# Side-chain variants of a minibinder against a Hymenobacter helix-turn-helix regulator

The target is a helix-turn-helix transcriptional regulator from Hymenobacter.

Target sequence: MSEPTPPTLAAQFAQRLLERDAPPPPPSQELEAVLDRIQAWLLPPGGTRDTRTHRRQARMLVALMQHPERSTEQLTAASGLEWRAGSRMSLVLFERGLTHRERRGRYFYHRLTRAAEDALLLVVAG

Starting binder sequence: HRLSLKTLYFVLELMLSYGVDVDQFFLDDDDNEEKYEESVDYEKLRVGLGEFVEKHPDEDAIEVYNWLVQ

Modelled complex:
């Protein structure tokens, strides 16, 4: 189908109407595009400092979308932060209502809240 | 001398969860982000963790405190 013979007028017309009426393409699902949308979603109202901080938070959230439960060490690794900064950032997610935290032995485990799951599904899907 | 970094950092994370400002326990004057170097101010940590364990006698926190005061 790479080099069709001349299409009929009906085929040409039908194709033009399909293209006119086609829904917009779905948003990209490549990781960096998904991170862009999550990062934008994380900005506070009126916030102007769209920084590496929000990108790192987005990486933590993606890690929790990929597996229902992560330790603080796993979130820190996903964000590229050393432990001190990663632990504080994971607490920021908790304080924003995006995660639950649970101590198990000498570890804290994190999960998305139901509200965060619902919101992130919409953000990722576009 | 058998305190692991994981146990130390777990206790710092525990203190964080109770609202303790743990940044005070680091030697970083200008946001030094050296990943290889221990930047923990152990004297300030000993004092702060001592106060913490009196309020919250968590056995892991007590273990770290005991290591610091040995």
């Amino acid at each position: 189908m790479s080099e069709p013979t001349p299409p009929t007028l009906a085929a040409q017309f039908a194709q033009r109407l399909l293209e006119r009426d086609a829904p917009p393409p779905p948003p990209s699902q490549e990781l960096e595009a998904v991170l862009d949308r999550i990062q934008a979603w994380l900005l506070p109202p009126g916030g102007t400092r769209d920084t590496r901080t929000h990108r790192r938070q987005a990486r933590m959230l993606v890690a929790l979308m990929q597996h229902p439960e992560r330790s603080t060490e796993q979130l820190t690794a996903a964000s590229g932060l050393e432990w001190r900064a990663g632990s504080r950032m994971s607490l920021v997610l908790f304080e924003r209502g995006l995660t639950h935290r649970e101590r198990r032995g000498r570890y804290f485990y994190h999960r998305l809240t139901r509200a965060a799951e619902d919101a992130l599904l919409l953000v990722v899907a576009g | 001398h058998r305190l692991s970094l994981k146990t130390l950092y777990f206790v710092l994370e525990l203190m964080l969860s109770y609202g303790v400002d743990v940044d005070q326990f680091f030697l970083d004057d200008d946001d030094n982000e050296e990943k290889y170097e221990e930047s923990v101010d152990y004297e300030k940590l000993r004092v702060g963790l001592g106060e913490f364990v009196e309020k919250h006698p968590d056995e892991d926190a007590i273990e770290v405190y005991n290591w610091l005061v040995q």

All structures and effects on binding described here are computational predictions, not laboratory measurements.

## 1. Variant E13I

In the starting design, which is the first parent, Glu13 of helix 1 forms a salt bridge with target Arg101, hydrogen bonds to Thr72 and rests against Phe108. For E13I, predicted binding to the target is much lower. The variant cannot be placed reliably on the target, so its contacts are unknown. Isoleucine offers neither charge nor a hydrogen-bonding group, and probably leaves the polar partners unsatisfied. The parent is kept.

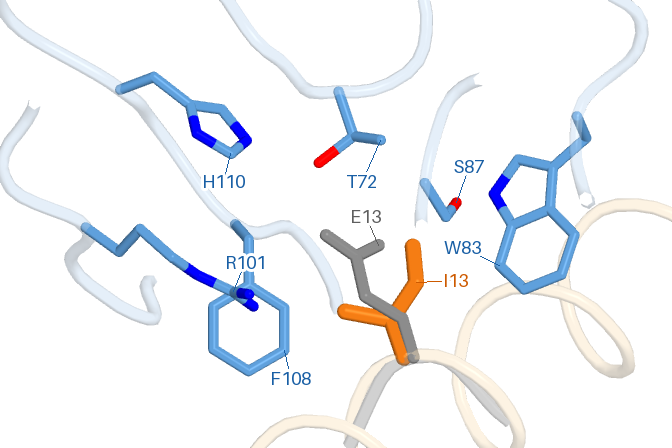
E13I laid onto the parent's pose, with the old side chain in gray, the new one in orange and target residues, including Thr72, Arg101 and Phe108, in blue. Each close-up shows one of several predicted models, with close polar atoms joined by dashes; the description keeps to bonds found in a majority of the models.

## 2. Variant F10Y

F10Y adds a hydroxyl to a helix 1 ring that lies against target Arg103, Arg106, Tyr107 and Phe108. The edit is predicted to be destabilizing for binding and is set aside.

Tyr10 hydrogen bonds to Arg103, and binder Lys6 gains a hydrogen bond to Tyr107, but the ring now touches only the arginines. The new polar contacts apparently do not repay the lost packing with Tyr107 and Phe108.

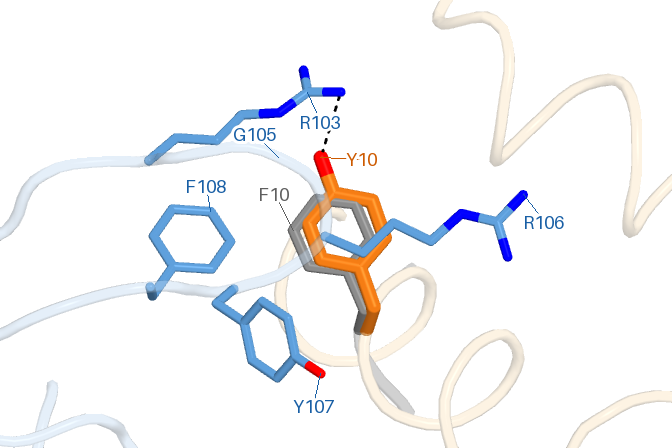
F10Y among target Arg103, Arg106, Tyr107 and Phe108.

## 3. Variant T7N

Thr7, in binder helix 1, hydrogen bonds to target Arg106 and lies against it. What T7N does to modelled binding is strengthen it, and this variant becomes the parent.

Asn7 keeps the hydrogen bond without the close packing. Binder Lys6 settles against Arg106, while Phe10 loses its contact with target Phe108. The amide may meet the arginine at a better angle, although these mixed changes do not establish a cause.

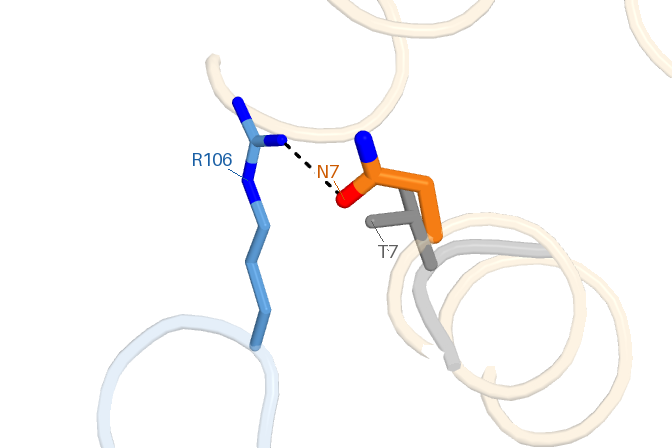
T7N beside target Arg106.

## 4. Variant E13K

E13K reverses the charge of the glutamate that pairs with target Arg101, hydrogen bonds to Thr72 and, in this parent, touches Trp83 and Phe108. Modelling suggests that the binder loses a great deal of affinity, and Glu13 stays. No dependable bound arrangement emerges. A likely reason is that lysine turns an attraction to Arg101 into a repulsion.

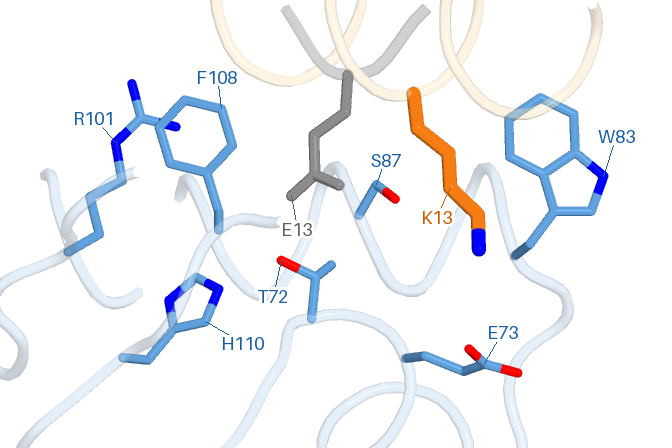
E13K with target Thr72, Trp83, Arg101 and Phe108.

## 5. Variant D58Q

Asp58, in the loop before binder helix 3, forms a salt bridge with target Arg103. For D58Q, computed binding is lower, so the parent stands. Gln58 still hydrogen bonds to Arg103, but it is neutral, which suggests that the charge itself contributes here.

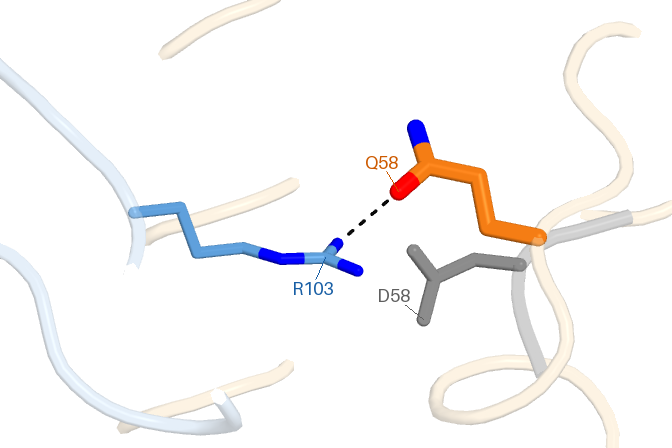
D58Q beside target Arg103.

## 6. Variant D60E

D60E lengthens a helix 3 aspartate that forms salt bridges with target Arg103 and Arg106 and leans on the latter. The predicted effect on binding is neutral, and the edit is not carried forward.

Glu60 keeps its interactions with Arg106 but gives up the bridge to Arg103. That bridge may be dispensable because binder Asp58 also engages the same arginine.

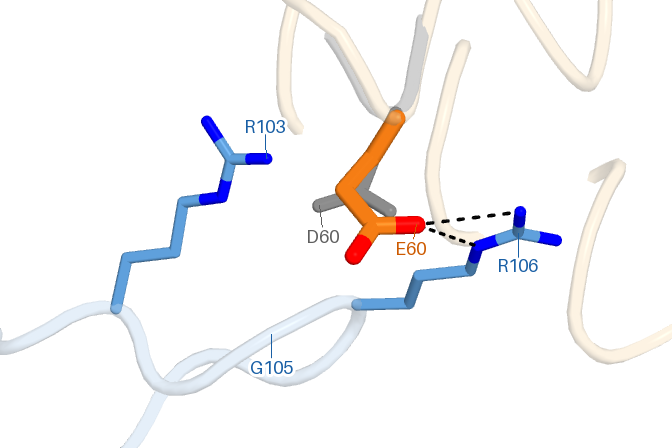
D60E with target Arg103, Gly105 and Arg106.

## 7. Variant K6D

Lys6, early in binder helix 1, lies against target Arg106 and Tyr107. K6D is expected to leave binding about as it is, and the parent keeps lysine.

Asp6 exchanges the packing for a hydrogen bond to Tyr107. The two kinds of contact may be of similar worth, and the position seems to have little preference for either charge.

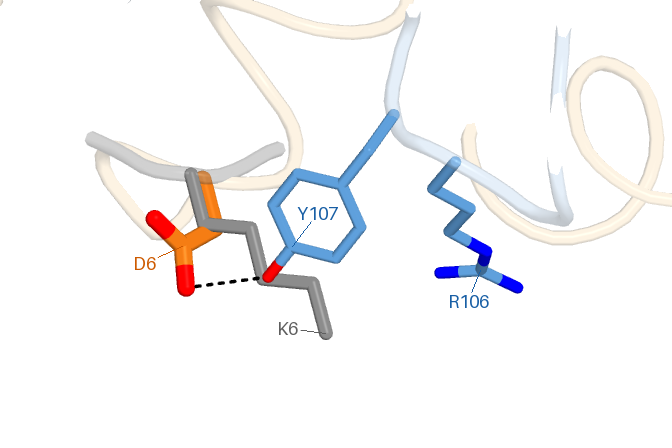
K6D next to target Arg106 and Tyr107.

## 8. Variant E13D

E13D keeps the charge but shortens the side chain that reaches target Thr72, Trp83, Arg101 and Phe108. Modelling suggests that the binder loses affinity, so the edit is dropped.

Asp13 preserves the Arg101 salt bridge and the Thr72 hydrogen bond and adds one to Ser87, but no longer touches Trp83. Elsewhere, binder Tyr9 meets target Glu73 and binder Phe26 meets Trp83, while binder Leu16 leaves target Arg88. The shorter acid may hold its partners only through small adjustments that cost packing nearby.

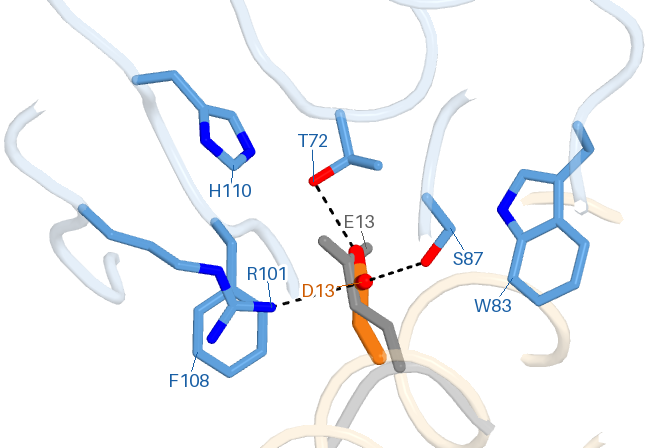
E13D among target Thr72, Trp83, Ser87 and Arg101.

## 9. Variant V64Y

Val64, in binder helix 3, only grazes target Arg106. For V64Y, predicted binding is lower, and valine is retained.

Tyr64 finds no lasting partner on the target. Binder Phe10 regains target Phe108, while binder Lys6 slips away from Arg106. The large ring may disturb its neighbours, but the contacts do not clearly explain the loss.

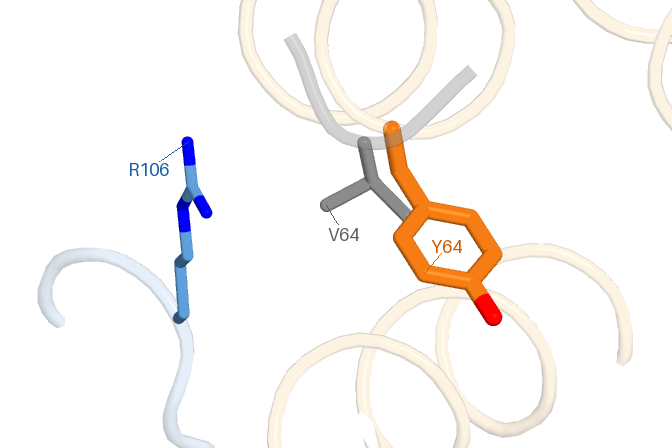
V64Y near target Arg106.

## 10. Variant D58Y

D58Y puts an aromatic ring in place of the loop aspartate paired with target Arg103. The edit is computed to be strongly destabilizing for binding and is discarded.

Tyr58 makes only glancing contact with Arg103, and binder Asp60 loses both its salt bridge and its packing with target Arg106. Disruption at both arginines could explain why this edit costs more than D58Q.

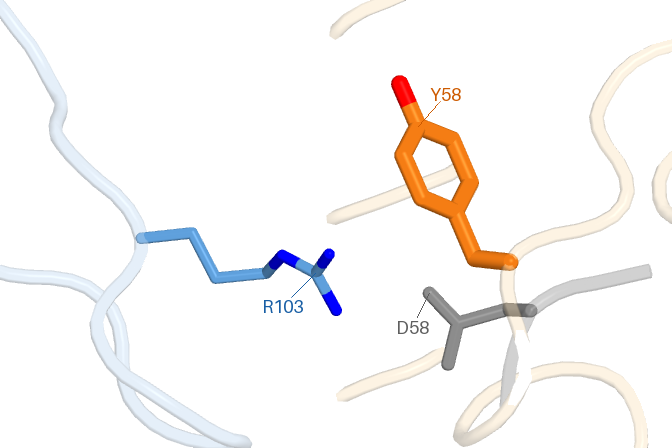
D58Y beside target Arg103.

## 11. Variant Y9K

Tyr9, in binder helix 1, rests against target Trp83. What Y9K does to predicted binding is strengthen it, giving a new parent that carries T7N and Y9K.

Lys9 maintains the contact with Trp83, and binder Glu13 now also touches target Ser87. Lysine can lay its aliphatic stem along an indole, and its positive charge may suit both that ring and the nearby target Glu73.

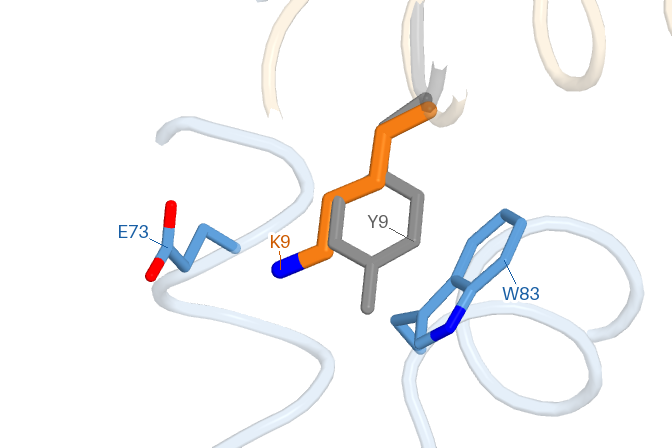
Y9K with target Glu73 and Trp83.

## 12. Variant E33D

E33D shortens an acidic residue in the binder's long loop that has no persistent contact with the target. Modelling suggests that the binder retains about the same affinity, and the parent is unchanged. Asp33 is likewise unengaged, which fits a conservative edit having little effect.

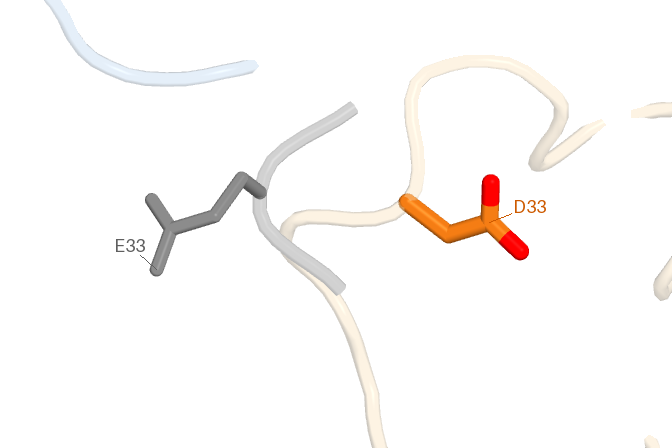
E33D, with the parent laid onto the variant's pose and no target residue near enough to be drawn.

## 13. Variant Y36L

Tyr36, another binder loop residue, has no stable partner on the target. For Y36L, computed binding is higher, and the edit joins T7N and Y9K in the parent.

Leu36 nestles against target Trp83 and Arg84. The backbones of binder Asp28 and Asp30 gain hydrogen bonds to Arg84, and Asp31 meets target Glu82, although Glu13 loses its contact with target Ser87. Leucine plausibly fits where the larger ring does not, letting the acidic loop close onto the target.

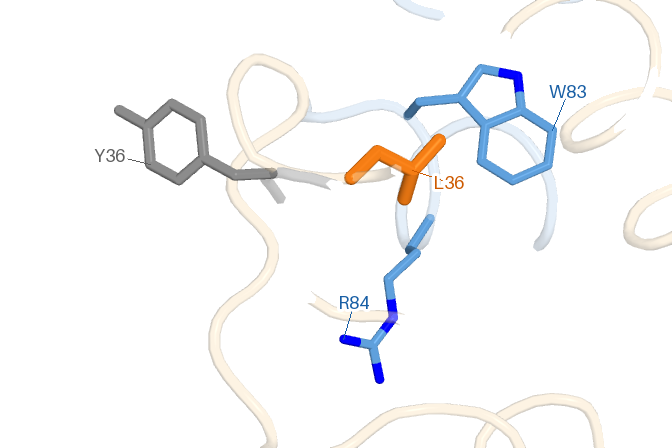
Y36L with target Trp83 and Arg84.

## 14. Variant L12R

L12R introduces a positive charge at a helix 1 leucine that lies against target Trp83. The edit is predicted to be strongly destabilizing for binding, and Leu12 stays.

Arg12 touches Trp83 and Arg84 and hydrogen bonds to the Arg84 backbone, but comes close to target Arg88. The binder shifts: its Leu16 leaves target Ser87, and its Phe26 and Asp31 lose, respectively, packing and a hydrogen bond with Arg84. Repulsion and added bulk in this basic patch are the likely causes.

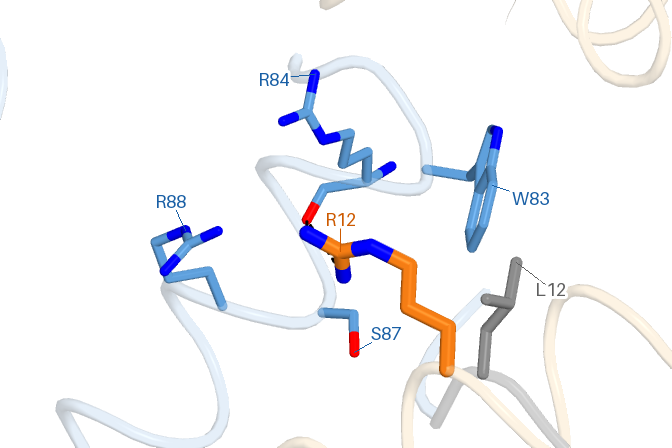
L12R among target Trp83, Arg84, Ser87 and Arg88.

## 15. Variant D28L

Asp28, in the binder's acidic loop, hydrogen bonds through its backbone to target Arg84. D28L is expected to weaken binding and is not adopted.

Leu28 makes no lasting contact, and binder Asp31 loses its packing against Arg84 and its hydrogen bonds to the backbone of target Arg84 and Ala85. Although the original contact uses the main chain, the aspartate side chain may help to shape the loop or draw it toward the arginine.

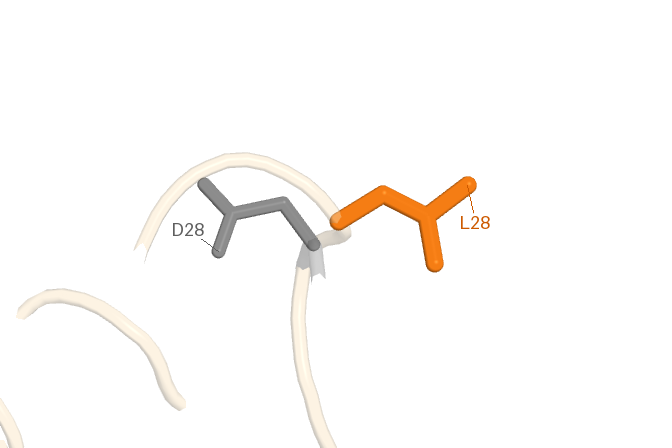
D28L, with no target residue close enough to be drawn.

## 16. Variant E13Y

E13Y replaces the glutamate that bonds to target Arg101 and Thr72 and lies against Trp83 and Phe108. Modelling suggests that the binder loses affinity, so the parent is kept.

Tyr13 contacts all of these residues as well as Ser87, and hydrogen bonds to target Ser90. The salt bridge is gone, however, as are the contacts of binder Asp28 and Asp30 with target Arg84 and of Asp31 with target Glu82. Broad packing and a polar tip may partly substitute for the acid, making tyrosine less costly than isoleucine or lysine were in their own parents.

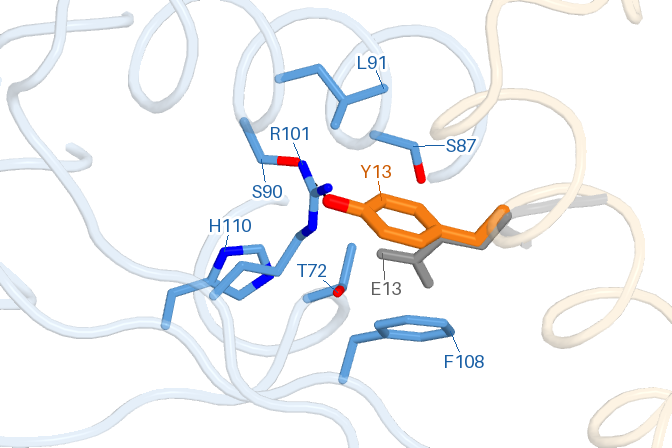
E13Y among target Thr72, Ser87, Ser90, Arg101 and Phe108.

## 17. Variant D58L

D58L exchanges the aspartate paired with target Arg103 for a nonpolar side chain of similar shape. For this edit, predicted binding is lower, and Asp58 remains.

Leu58 does not engage the target. The binder's acidic loop also loses backbone hydrogen bonds to target Arg84 and contact with Glu82, a distant change with no evident cause. As with the other edits at position 58, the missing charge probably contributes.

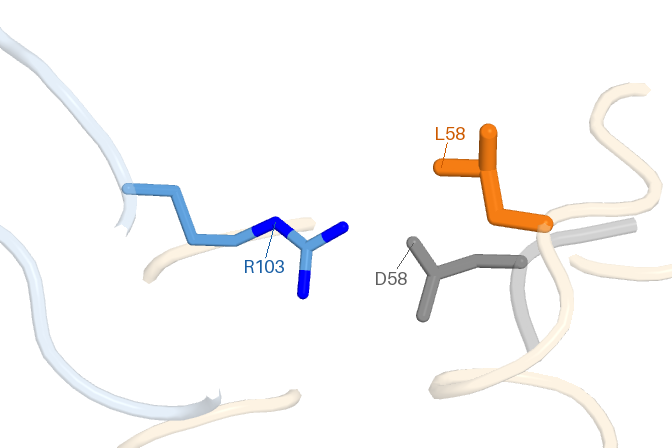
D58L near target Arg103.

## The final design and what the target favors

The best design of the series carries T7N, Y9K and Y36L. It is predicted to bind far better than the start, and its interface is modelled with confidence.

Final binder sequence: HRLSLKNLKFVLELMLSYGVDVDQFFLDDDDNEEKLEESVDYEKLRVGLGEFVEKHPDEDAIEVYNWLVQ

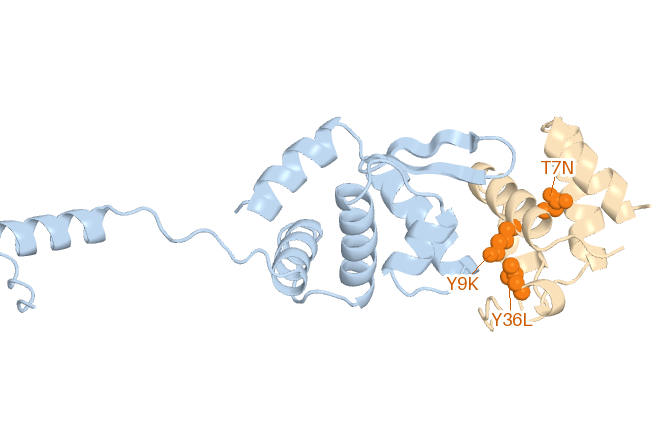
The final complex, with the target in pale blue, the binder in pale orange and the side chains that differ from the start as orange spheres.

The predictions favor a binder that meets the target's arginines with acids and covers its aromatic residues with well-fitted side chains. On helix 1, position 13 prefers glutamate, which combines the charge for target Arg101 with the reach for Thr72, Trp83 and Phe108. Phenylalanine is favored over tyrosine at position 10, and asparagine over threonine at position 7, facing target Arg106. Target Trp83 is well served by binder Leu12, Leu36 and Lys9, and in the final model that lysine also forms a salt bridge with target Glu73.

Acidic groups flank this core. Binder Asp58, Asp60 and Glu63 engage the target's Arg103 and Arg106, with aspartate preferred to every alternative tried at position 58. On the other side, binder Asp23 pairs with target Arg84 and Arg88, while Asp28, Asp30 and Asp31 gather around Arg84. Positions 6, 33 and 60 tolerate the one alternative examined at each.

The predictions disfavor positive charge at positions 12 and 13, loss of the acid at 13, 28 or 58, and tyrosine in place of Val64. They also caution against judging an edit by a new hydrogen bond alone, since several variants gain one while losing packing, a charge pair or loop contacts, and are predicted to bind more weakly.